The target is a cyclic-phosphate processing receiver domain-containing protein from Paenibacillaceae, and the binder is a nanobody, numbered sequentially along its chain.

Target sequence: MYLFMDDYRPCPPGFKLARDADECLLLLHENPISILSLDYDLGPGQPTGKDVAAAIAGKRLYPREIYLHSSSPEGRRAMYELLYANKPEGVTVHNGPIPEERMREIRKGSER

Starting nanobody: EVQLVESGGGLVQAGGSLGLSCSASGLTFSLHSMGWYRQAPGKQREFVARINSNDYIRYADTVKGRFTISRDNAKNTVYLQMNSLKPEDTAVYYCSSIDRDFNIYWGQGTLVTVSS

The site on the target spans helical residues A21, D22, E23, L25, L26, E30, D51, A55 and K59, along with loop residues R19, D20 and P44 through P47. All structures and binding outcomes here are computer predictions, not measurements. Each design adds mutations to the working design, the best nanobody so far.

Would adopting R50→H and Y56→T improve predicted binding? In the nanobody's CDR2, R50 forms salt bridges with target D20 and D22, while Y56 rests against target P44 and G45. No, this is a setback, and the model cannot place the nanobody reliably. Losing the charge, the aromatic ring or both could be responsible.

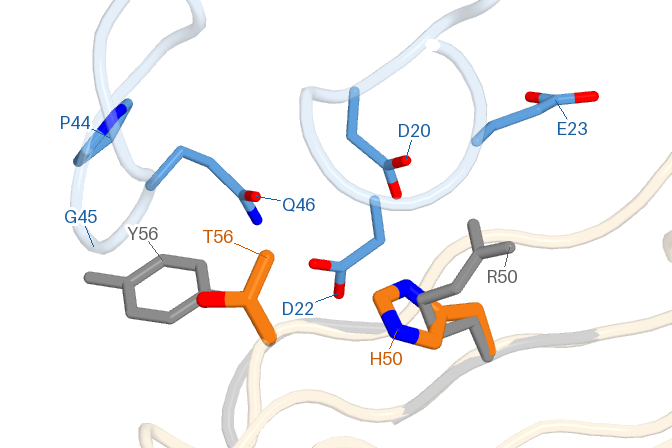
R50→H and Y56→T are overlaid on the earlier pose near target D20, D22, P44 and G45, with old side chains gray, new ones orange and target residues blue. These views use one predicted model apiece and draw its polar contacts as dashes; a bond that most other predictions lack is treated as absent in the text.

How would modelled binding shift with R50→Y and N103→R? R50 pairs with target D20 and D22, and N103 in CDR3 hydrogen-bonds to target K59. It would likely weaken, with no dependable pose emerging. Tyrosine cannot form salt bridges, and arginine may be repelled by K59.

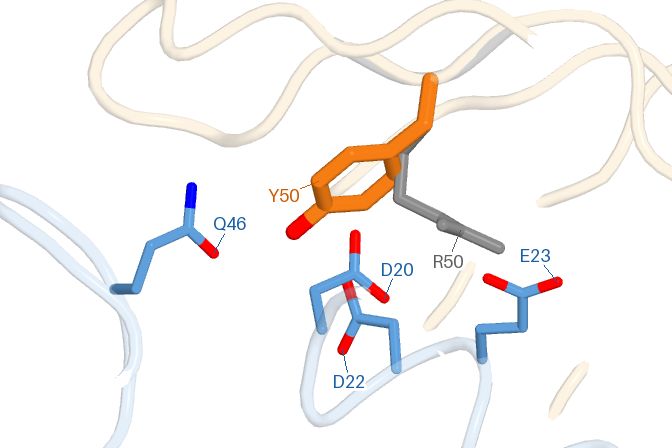
R50→Y is overlaid on the earlier pose beside target D20, D22 and E23.

Is there a predicted penalty for N52→S? This CDR2 asparagine hydrogen-bonds to the backbone of target G45. Yes, there is a penalty, and the docking becomes uncertain. Serine is also polar, but may be too short to make that bond.

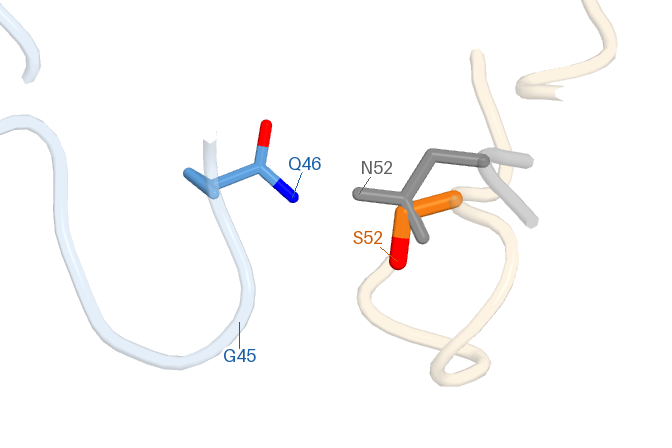
N52→S is shown with target G45 and Q46.

Is N54→D a computed gain, loss or wash? N54, also in CDR2, makes its own hydrogen bond to the target's G45 backbone. It is a loss, leaving no trustworthy pose. Aspartate has nearly the same shape, so its negative charge may be unwelcome near backbone oxygens on an already acidic surface.

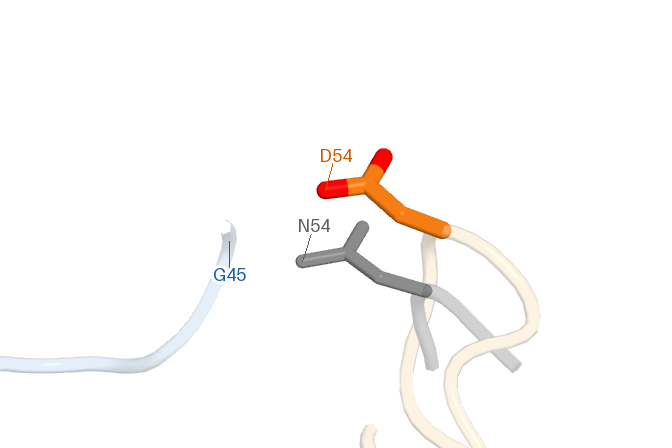
N54→D is shown beside target G45.

Would R50→K with F102→V give a better predicted binder? R50 holds target D20 and D22, while F102 in CDR3 lies against target A21, D22, L25 and P47. No, the design falls behind and its placement is unclear. Lysine keeps the charge without arginine's broad hydrogen-bonding head, and valine offers less surface than phenylalanine, so either could be at fault.

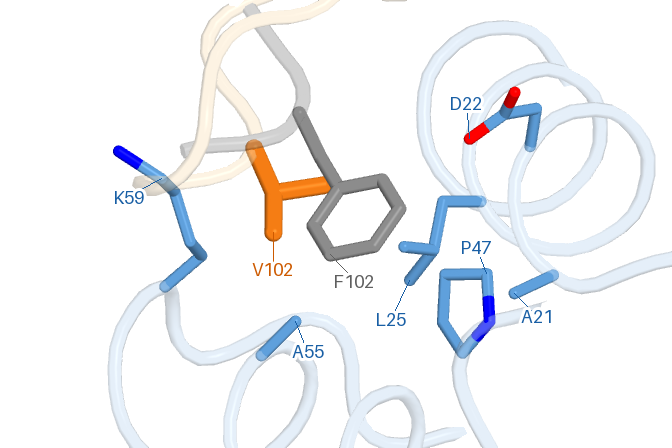
F102→V is shown among target A21, D22, L25 and P47.

What happens to expected binding with N54→K and N103→D? These asparagines hydrogen-bond to the target's G45 backbone and K59, respectively. It would probably strengthen, and both mutations enter the working design. K54 now leans against G45, and D103 forms a salt bridge with K59. The new charge pair is a plausible reason, though the mutations arrive together and neither can claim the credit.

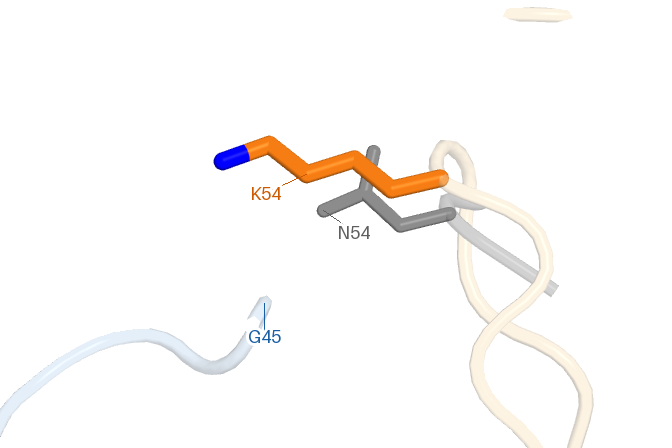
N54→K is shown next to target G45.

Do N52→L and Y56→F carry a predicted cost? N52 bonds to the backbone of target G45, and Y56 covers target P44 and G45. Yes, a large one, and no convincing complex forms in the model. Both mutations remove polar groups beside this loop. Leucine's inability to hydrogen-bond may matter, but its effect cannot be separated from the lost hydroxyl.

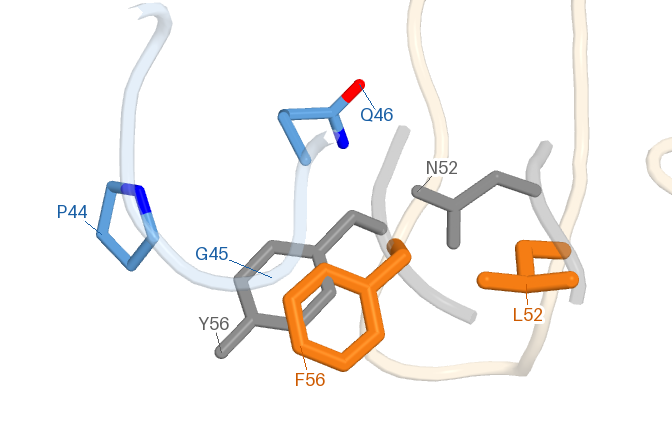
N52→L and Y56→F are shown with target P44, G45 and Q46.

Do R50→Y and F102→G amount to a modelled gain, loss or wash? R50 bridges to target D20 and D22, and F102 now touches target A21, L25, P47 and D51. They bring a heavy loss, with the pose unresolved. Glycine removes the whole side chain and may loosen CDR3, while tyrosine leaves the aspartates without R50's charge.

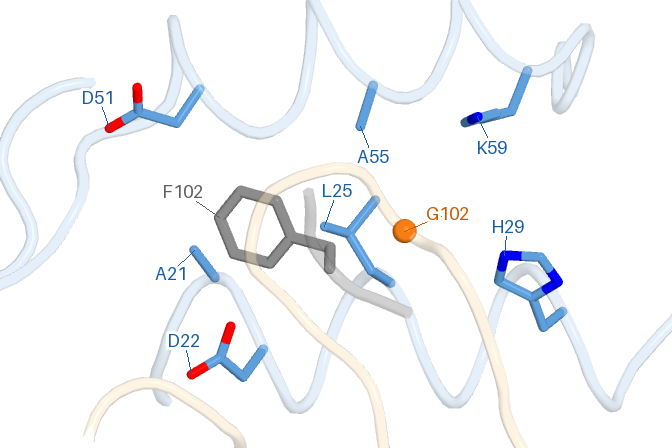
F102→G is shown near target A21, L25, D51 and A55.

Would switching to I98→V improve the prediction? I98, in CDR3, sits against target D22. Yes, it is an improvement, and V98 joins K54 and D103 in the working design. The slightly smaller valine still touches D22, so the contacts do not explain the gain.

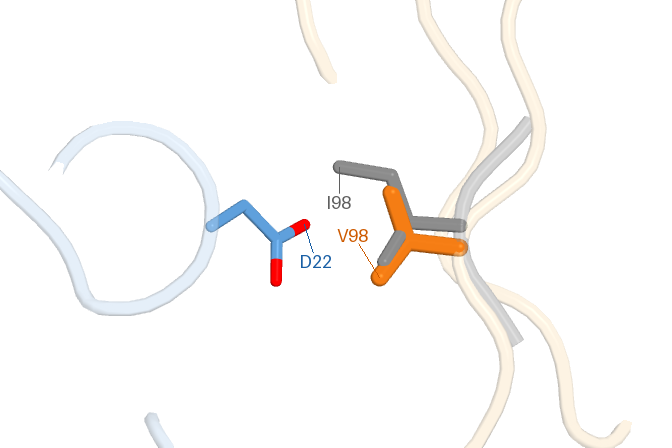
I98→V is shown beside target D22.

How would predicted binding respond to R50→N? The arginine forms salt bridges with target D20 and D22 and also presses against D22. Binding would likely weaken. The nanobody still docks, but N50 only grazes the aspartates. Framework F47 picks up a contact with target E23, and W106 a hydrogen bond to target E30, apparently too little to replace the salt bridges.

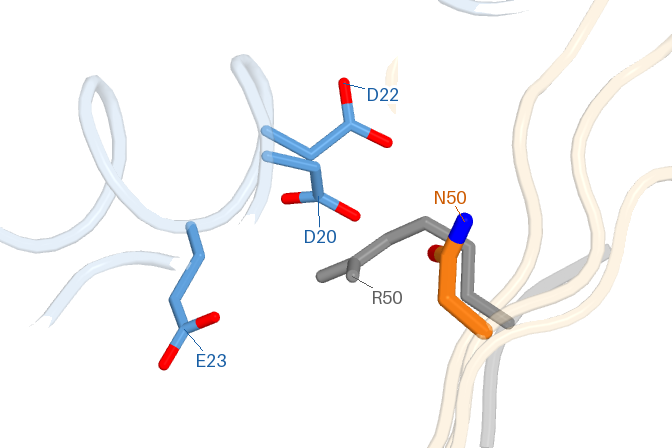
R50→N is shown facing target D20, D22 and E23.

Is any penalty expected from Y56→F with F102→V? Y56 lies on target P44 and G45, and F102 spans target A21, L25, P47, D51 and A55. Yes, a severe one, and the model finds no secure placement. Valine probably underfills this largely nonpolar patch, although the missing tyrosine hydroxyl could also contribute.

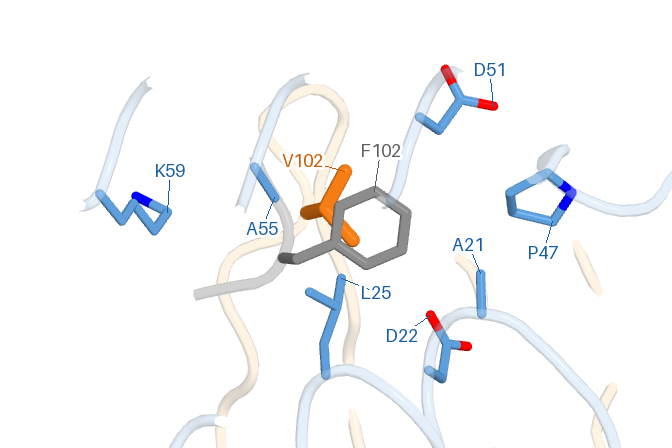
F102→V is shown among target A21, L25, P47, D51 and A55.

Where do K54→N and D103→E land in the model: gain, loss or wash? K54 touches target G45, and D103 pairs with target K59. The result is a large loss, without a reliable pose. N54 is tolerated in the starting nanobody, which casts some suspicion on glutamate's extra length, but giving up the lysine may matter too.

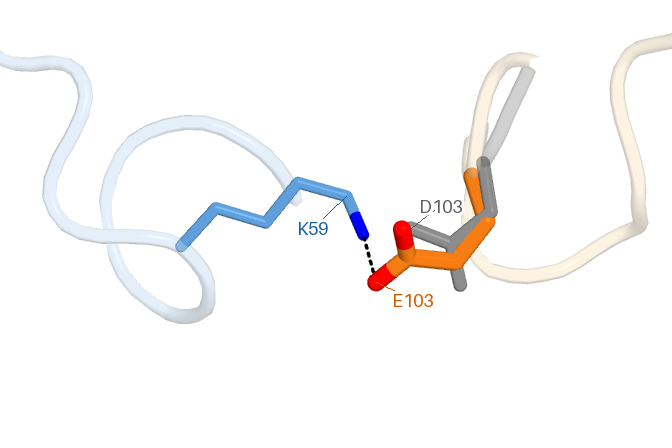
D103→E is shown with target K59.

Would T28→I with V98→F be a predicted step up? T28 in CDR1 has no lasting contact with the target, and V98 touches target D22. No, it is a lateral move, and the working design stays as it is. I28 makes no lasting contact either, while F98 reaches both D22 and L26. Nanobody Y37 and R50 also engage target E23, and F102 meets D22. Extra contacts evidently do not guarantee a better prediction.

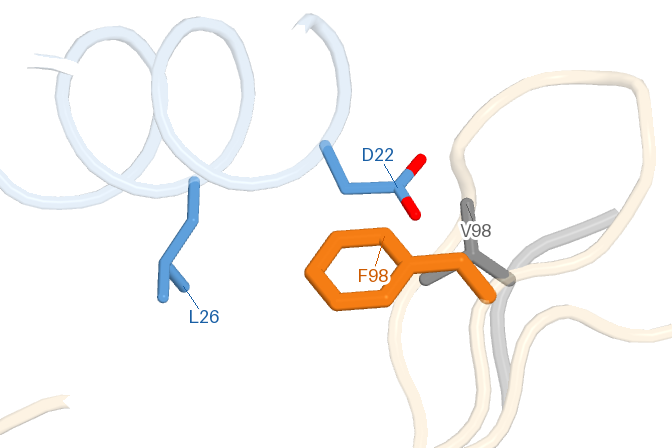
V98→F is shown against target D22 and L26.

Which way would computed binding move with S33→Y and D103→Y? S33 in CDR1 hydrogen-bonds to target D22, and D103 forms its salt bridge with target K59. It would likely weaken sharply, and the binding arrangement becomes uncertain. A bulky ring may crowd the space beside D22, while the other tyrosine gives up the charge pair.

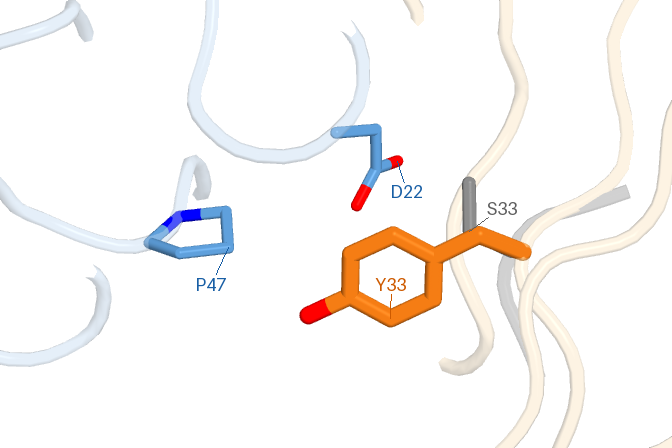
S33→Y is shown near target D22 and P47.

Does the model penalize S33→K with K54→Q? S33 bonds to target D22, and K54 rests on target G45. Yes, heavily, and no clear pose remains. Lysine complements D22 in charge but may be too long for a spot that serine fits. Removing the charge at position 54 could add to the loss.

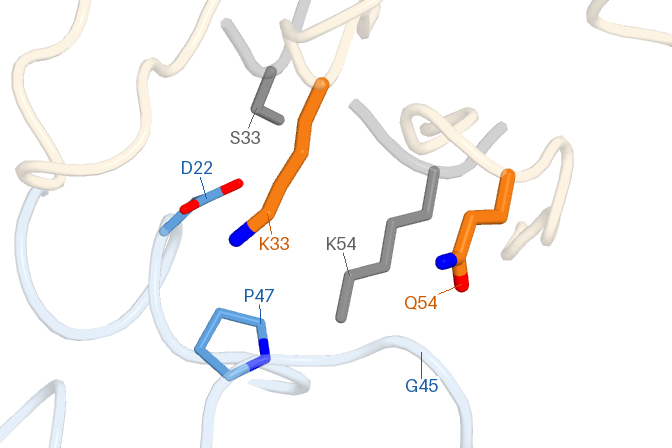
S33→K and K54→Q are shown with target D22, G45 and P47.

Is R50→Y by itself a predicted gain, loss or wash? Here again the arginine is paired with target D20 and D22. It is a large loss, and the nanobody cannot be docked with confidence. This mutation alone is enough to do the damage, probably because a neutral ring cannot stand in for a positive charge among acidic residues.

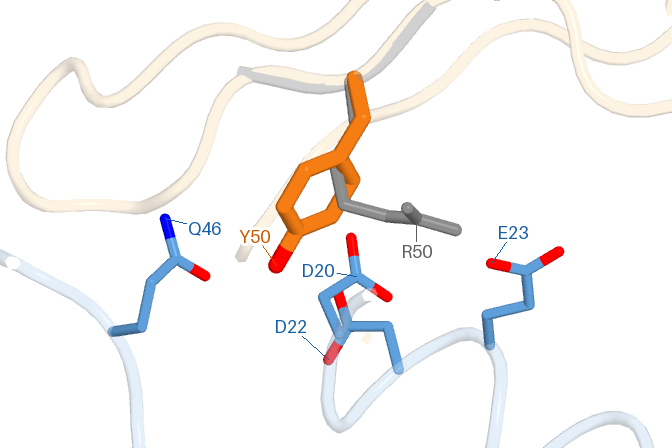
R50→Y is overlaid on the earlier pose next to target D20, D22 and E23.

Would taking on H32→N and V98→F improve expected binding? H32 in CDR1 makes no persistent target contact, and V98 lies against target D22. Yes, it is an improvement, and both mutations are kept. F98 covers target D22 and L26, F102 adds a contact with D22, and N32 makes no persistent contact. The broader packing may help, but F98 brings no gain alongside I28. Its partner mutation seems to matter, in a way the contacts do not reveal.

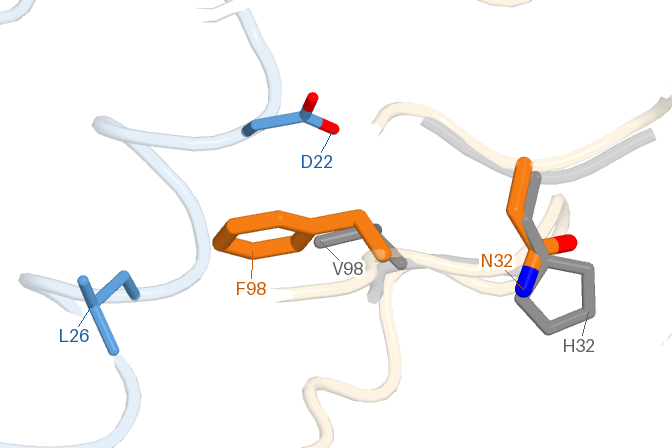
V98→F and H32→N are shown with target D22 and L26.

The best design overall carries H32→N, N54→K, I98→F and N103→D relative to the start. It is predicted to bind far better than the starting nanobody, with moderate confidence in the modelled interface.

Final nanobody: EVQLVESGGGLVQAGGSLGLSCSASGLTFSLNSMGWYRQAPGKQREFVARINSKDYIRYADTVKGRFTISRDNAKNTVYLQMNSLKPEDTAVYYCSSFDRDFDIYWGQGTLVTVSS

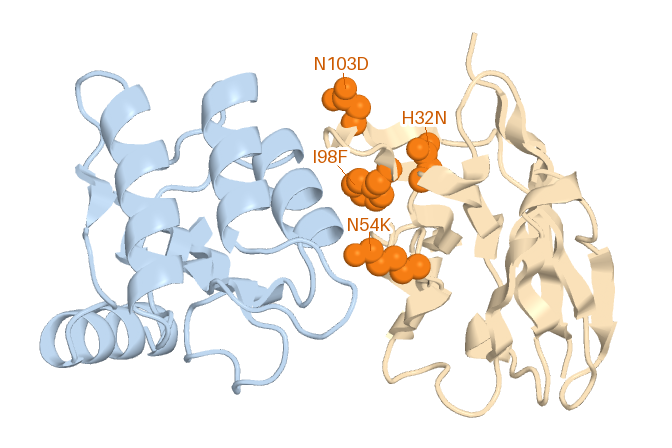
The whole final complex is shown with the target pale blue, the nanobody pale orange and side chains that differ from the start as orange spheres.

Against this target, the predictions favor matching charges around a nonpolar core. The target's acidic D20, D22 and E23 suit arginine at nanobody position 50, supported by R58 at D20 and a small hydrogen-bonding S33 at D22. Toward the edges, nanobody D103 pairs with target K59, D101 bonds to that lysine through its backbone, and R45 pairs with target E30.

The target patch around A21, L25, P47 and A55 appears to want the large ring of F102, while target L26 is covered by nanobody Y37, F98, I104 and W106. Position 98 is adaptable, with both valine and phenylalanine appearing in improved designs. At the target's P44 and G45, the favored combination is a hydrogen-bonding N52 with K54 and Y56 packed alongside.

The predictions argue most directly against replacing R50 with a neutral residue, shortening N52 or putting an acid at position 54. Bulk at 33, a smaller residue at 102, and replacements for Y56 or D103 also look unfavorable, though that evidence comes only from paired mutations.